# A nanobody against a PemK-like protein, edit by edit

We start with a nanobody of 120 residues, modelled against the strands and neighbouring loops of a PemK-like protein from Bacillota. All three CDRs touch the target, as does part of the framework.

The target sequence: MIIVDSDVWFAKFPLEEDNSQYISRPVIILNSDRLEVLVIKVTKTAPRTNDKYDIPIIYWQYDNLRFKSTARVAKAILLSSSQLEFKIGSLHPSDFANIEEAFIQFISENG

The starting binder: QWQLVESGGGLVQAGGSLRLSCTASGFTISGLYMGWYRQTAGNEREWVALISYIGGGTYADSVKGRFTISRDNAKNTVYLQMNSLKPEDTAVYYCTALDDVGDLGYEGYWGQGTPVTVSS

Numbering runs sequentially along each chain, without an antibody scheme. The binder's CDR1 and CDR2 meet the target loop from Asn64 to Arg66, its framework Trp47 rests on target Trp9, Phe86 and Lys87, and its CDR3 stretches from target Phe10 across Pro26 to Lys44. Every structure and binding effect here is computed, and would have to be checked by experiment.

## 1. Gly105Leu

Our first edit, Gly105Leu in CDR3, is predicted to weaken binding greatly. The glycine only grazes target Ile23, Ser24 and Arg25. With leucine, the binder cannot be placed reliably, so there are no new contacts to explain the loss. The starting design remains the current lead.

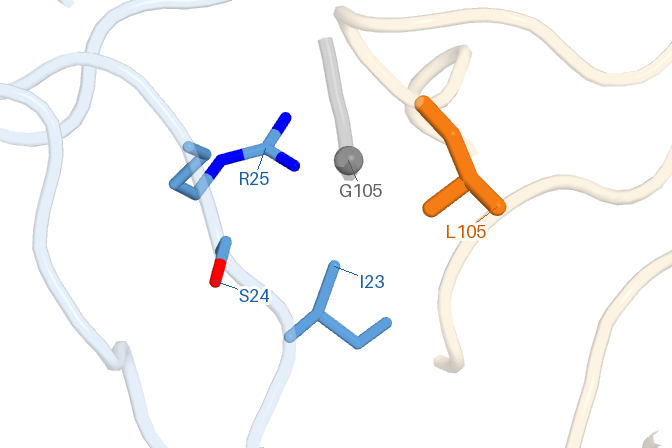
Gly105Leu, with the old residue in gray, the new side chain in orange, and target Ile23, Ser24 and Arg25 in blue. Only one of the repeated predictions is pictured each time, with dashes for its possible hydrogen bonds; a bond that most other predictions lack is treated as absent in the text.

## 2. Leu104Phe

Next door, Leu104Phe leaves computed binding about the same. The leucine nestles among target Pro26, Val42, Thr43, Lys44 and Phe67. Phenylalanine keeps those neighbours and reaches target Leu65, while binder Asp103 gains a hydrogen bond to target Thr45. The site seems to accept a larger group without rewarding it, and leucine stays.

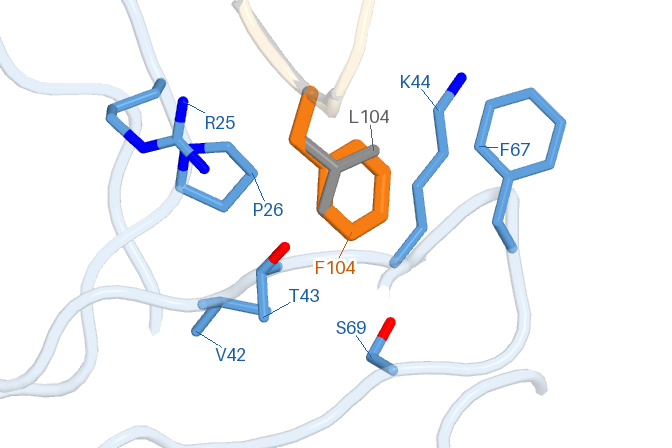
Leu104Phe among target Pro26, Val42, Thr43, Lys44 and Phe67.

## 3. Tyr106Met

Tyr106Met, also in CDR3, gives a far poorer predicted binder and is dropped. The tyrosine lies against target Phe10, Ser24 and Pro26, and its backbone hydrogen-bonds to that of Ser24. Methionine holds no lasting contact. Binder Asp100 also loses its salt bridge to target Lys44, and binder Asp103 its hydrogen bonds to target Arg25 and Lys44. The flat ring probably seats the whole loop in a way a flexible chain cannot.

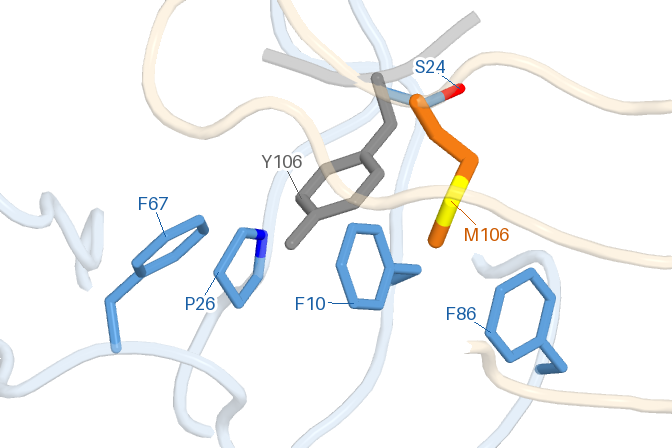
Tyr106Met beside target Phe10, Ser24 and Pro26.

## 4. Asp100Glu

With Asp100Glu in CDR3, computed binding goes up. Both acids form a salt bridge with target Lys44, so the contacts alone don't account for the difference. Perhaps glutamate's extra methylene lets the charges meet with less strain. This variant becomes the current lead.

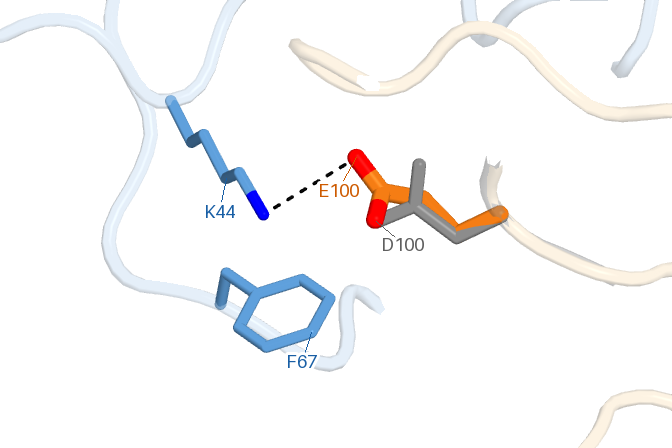
Asp100Glu with target Lys44 and Phe67.

## 5. Tyr53Pro

Over in CDR2, Tyr53Pro ranks about level with the current lead. The tyrosine leans on target Leu65 and Arg66 and hydrogen-bonds to the Leu65 backbone. Proline retains only the Arg66 contact, but binder Tyr33 now packs against Arg66 too, and binder Thr58 against target Ile88. Those gains may offset the loss. The edit is not kept.

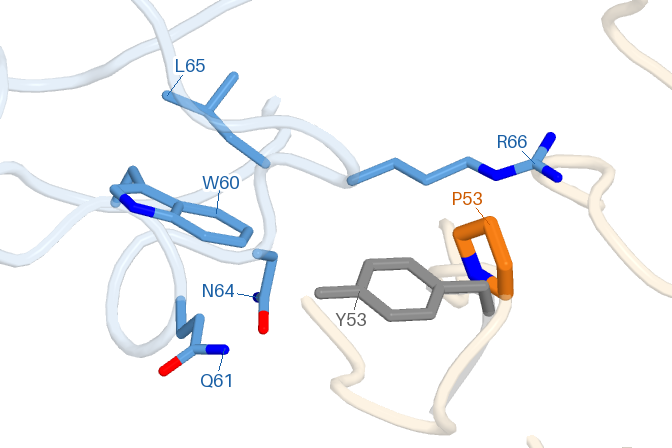
Tyr53Pro near target Asn64, Leu65 and Arg66.

## 6. Gly105Glu

Back in CDR3, Gly105Glu sends computed binding sharply down. Where glycine sat lightly beside target Ile23, Ser24 and Arg25, we now have no trustworthy picture of the complex. An acid near an arginine sounds attractive, but this sequence does not benefit, for reasons the contacts leave open. The current lead stands.

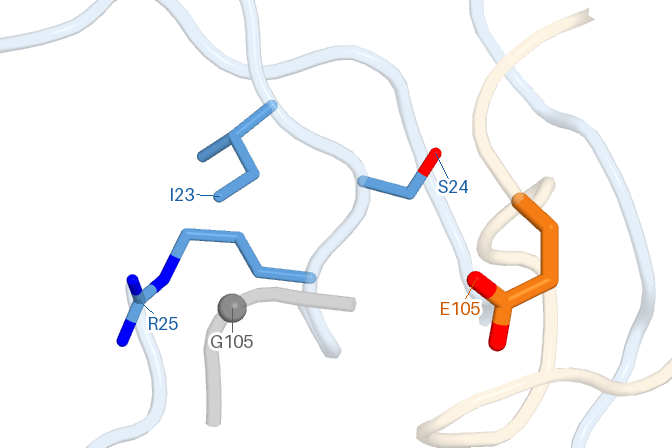
The Gly105Glu variant laid onto the earlier design's pose, beside target Ile23, Ser24 and Arg25.

## 7. Gly108Val

Further along CDR3, Gly108Val is predicted to strengthen binding. Glycine has no consistent partner here, whereas valine meets the ring of target Phe86. The binder's framework Tyr37 also gains packing against target Glu85 and Phe86, plus a hydrogen bond to the Glu85 backbone. A small branched hydrophobe plausibly fills a gap beside that ring. We carry Val108 forward with Glu100.

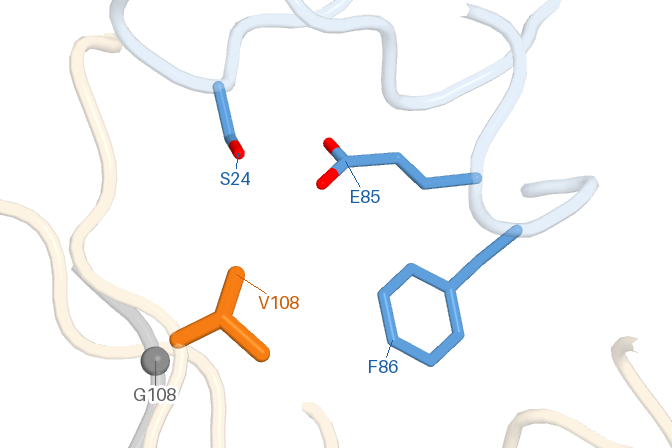
Gly108Val with target Ser24, Glu85 and Phe86.

## 8. Tyr33Ile

In CDR1, Tyr33Ile ranks far worse. The tyrosine presses on target Phe10 and hydrogen-bonds to the backbone of target Asn64 and Arg66. The isoleucine variant finds no dependable binding position. Being shorter, with neither ring nor hydroxyl, isoleucine probably cannot link those two parts of the target. Tyrosine stays.

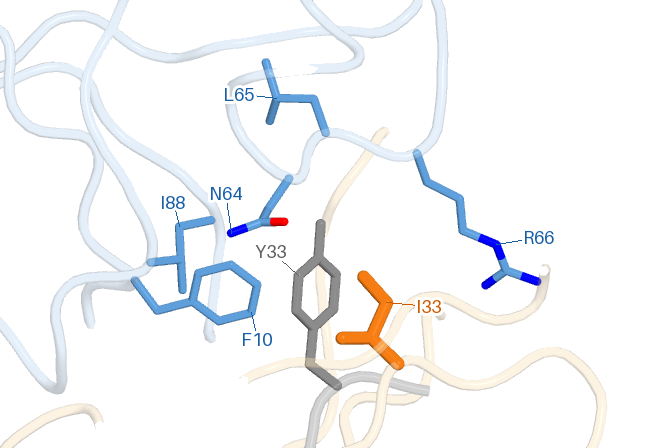
Tyr33Ile among target Phe10, Asn64, Arg66 and Ile88.

## 9. Val101Met

The CDR3 edit Val101Met makes little difference to predicted binding. Valine just brushes target Ile23, and methionine settles on nothing. Elsewhere, binder Glu100 picks up target Phe67 while binder Val108 slips off target Phe86. This position appears peripheral, and the current lead is unchanged.

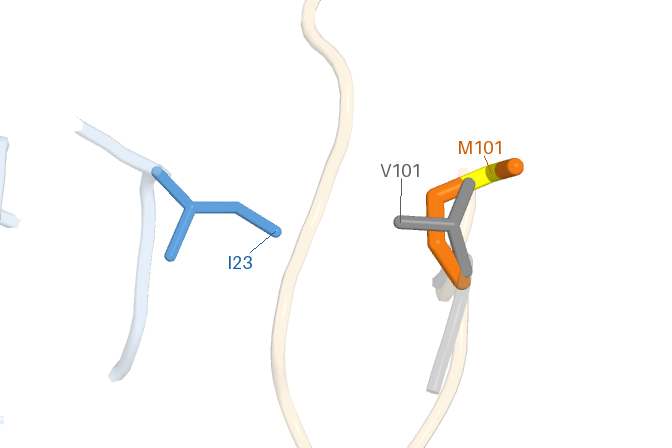
Val101Met near target Ile23.

## 10. Leu104Asp

Leu104Asp puts a charge into CDR3, and computed binding holds roughly steady. Of leucine's broad packing, only the contact with target Thr43 survives. Aspartate instead forms a salt bridge with target Arg25 and hydrogen bonds to target Thr43 and the Lys44 backbone. Binder Asp103 loses those same hydrogen bonds, and its bond to target Thr45. It looks like an even trade, and leucine is retained.

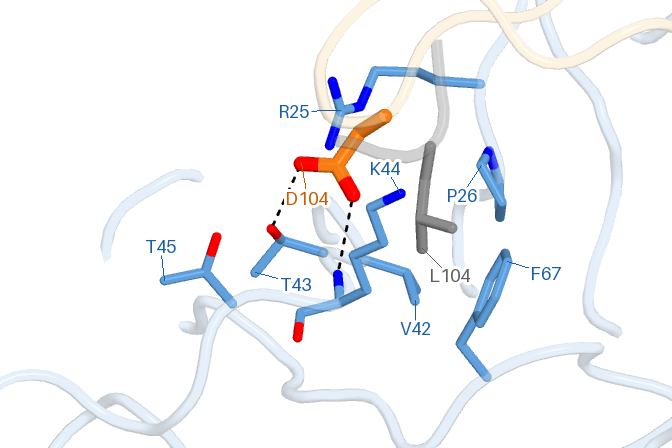
Leu104Asp with target Arg25, Thr43, Lys44 and Thr45.

## 11. Ile54Ala and Gly105Glu

This step pairs Ile54Ala in CDR2 with Gly105Glu in CDR3, and the result is a better predicted binder. Binder position 54 has no persistent target contact before or after. Glu105 replaces glycine's glancing touch with packing against target Ile23 and a salt bridge to target Arg25.

That chemistry looks favorable, but recall that the same glutamate ranks far worse in step 6. This variant differs from that one by both Val108 and Ala54, so the effect seems to depend on the surrounding sequence. Neither of this step's edits can take the credit alone, and both enter the current lead.

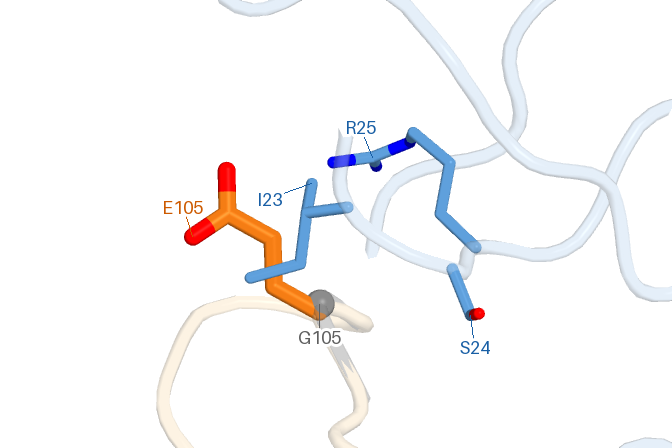
Gly105Glu beside target Ile23, Ser24 and Arg25.

## 12. Asp99Arg

Asp99Arg reverses a charge in CDR3, with essentially no change in predicted binding. Neither side chain engages the target in a sustained way, which likely explains why either charge is tolerated. We keep aspartate.

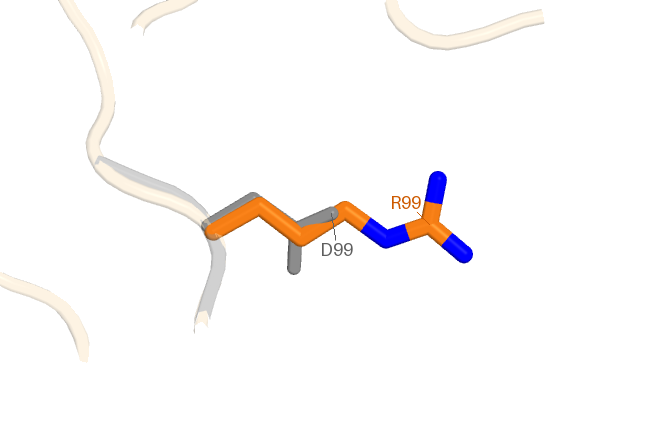
Asp99Arg, with no target residue close enough to be drawn.

## 13. Gly56His

Gly56His in CDR2 ranks about the same as the current lead. Glycine scarcely reaches target Asn64, while histidine packs against it and forms a hydrogen bond. Binder Ser52, however, loses its own contact with Asn64, so one partner may simply be replacing another. The edit is set aside.

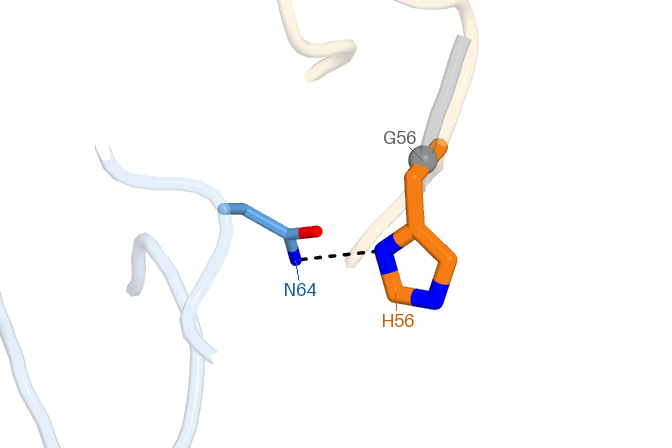
Gly56His next to target Asn64.

## 14. Leu104Gly

Leu104Gly removes a CDR3 side chain entirely, and computed binding hardly moves. Leucine's packing gives way to faint contact with target Ser24, Arg25, Pro26 and Lys44. Binder Asp103 loses its bond to the target's Lys44 backbone, and binder Val108 leaves target Phe86, while binder Tyr33 and Glu100 gain packing on target Arg66 and Phe67, respectively. Leucine stays, but with phenylalanine, aspartate and glycine all tolerated, it seems to matter less than its contacts suggest.

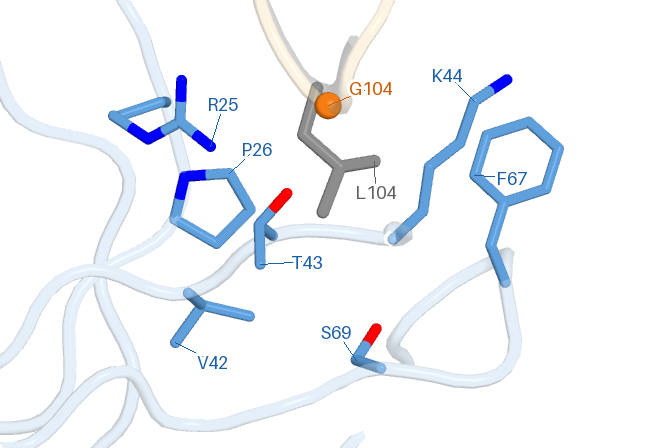
Leu104Gly among target Arg25, Pro26, Lys44 and Phe67.

## 15. Tyr33Ile and Glu100Gln

Together, Tyr33Ile in CDR1 and Glu100Gln in CDR3 are predicted to weaken binding severely. They remove the tyrosine linking target Phe10 to Asn64 and Arg66, and the charge paired with target Lys44. No reliable arrangement of the complex emerges. Step 8 suggests that Tyr33Ile could suffice for the loss, so glutamine's own effect is unknown. Neither edit is kept.

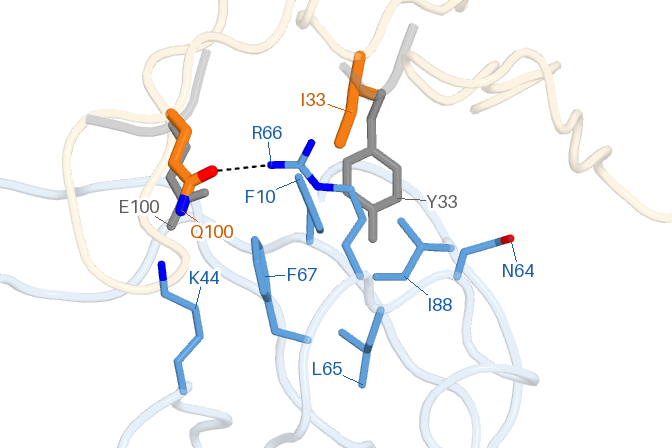
Tyr33Ile and Glu100Gln with target Phe10, Lys44, Asn64 and Arg66.

## 16. Tyr53Phe

Tyr53Phe in CDR2 yields a comparable predicted binder. The ring still rests on target Leu65 and Arg66, but the hydrogen bond to the Leu65 backbone disappears with the hydroxyl. As with proline, that bond appears dispensable. The current lead keeps its tyrosine.

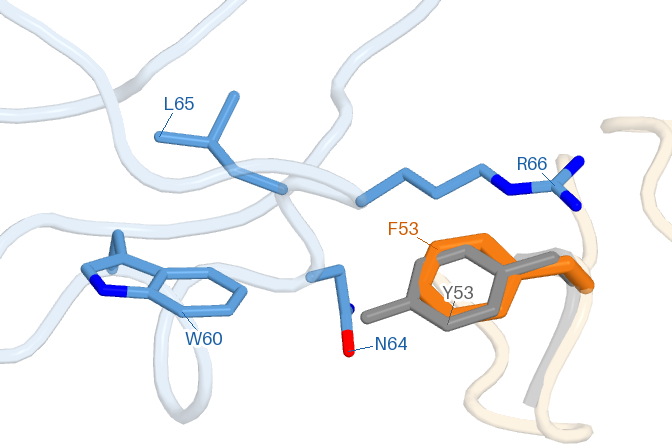
Tyr53Phe near target Trp60, Leu65 and Arg66.

## The resulting design and what the target asks for

The best design overall comes from step 11. It carries Ile54Ala, Asp100Glu, Gly105Glu and Gly108Val, ranks far better than the start, and has a confidently predicted interface.

Its sequence: QWQLVESGGGLVQAGGSLRLSCTASGFTISGLYMGWYRQTAGNEREWVALISYAGGGTYADSVKGRFTISRDNAKNTVYLQMNSLKPEDTAVYYCTALDEVGDLEYEVYWGQGTPVTVSS

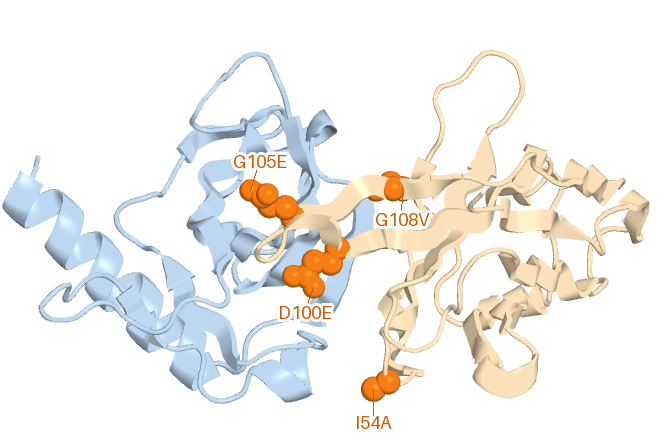
The whole final complex, with the target pale blue, the binder pale orange, and side chains that differ from the start as orange spheres.

So what do the predictions favor? First, tyrosines at binder positions 33 and 106, each lying against target Phe10 and hydrogen-bonding to the target's backbone. Next, hydrophobic cover for target Phe86, where binder Val108 joins Tyr37, Trp47, Leu50 and Leu98, although those four are never varied. They also favor glutamate over aspartate at binder position 100, facing target Lys44. Binder Glu105, facing target Arg25, is favored only in the design that also has Ala54 and Val108.

Binder positions 53, 56, 99, 101 and 104 accept the replacements tried, and extra contacts there bring no clear predicted gain. The predictions argue against trading either anchoring tyrosine for a nonaromatic hydrophobe, and against assuming that a side chain at position 105 will behave alike in every background.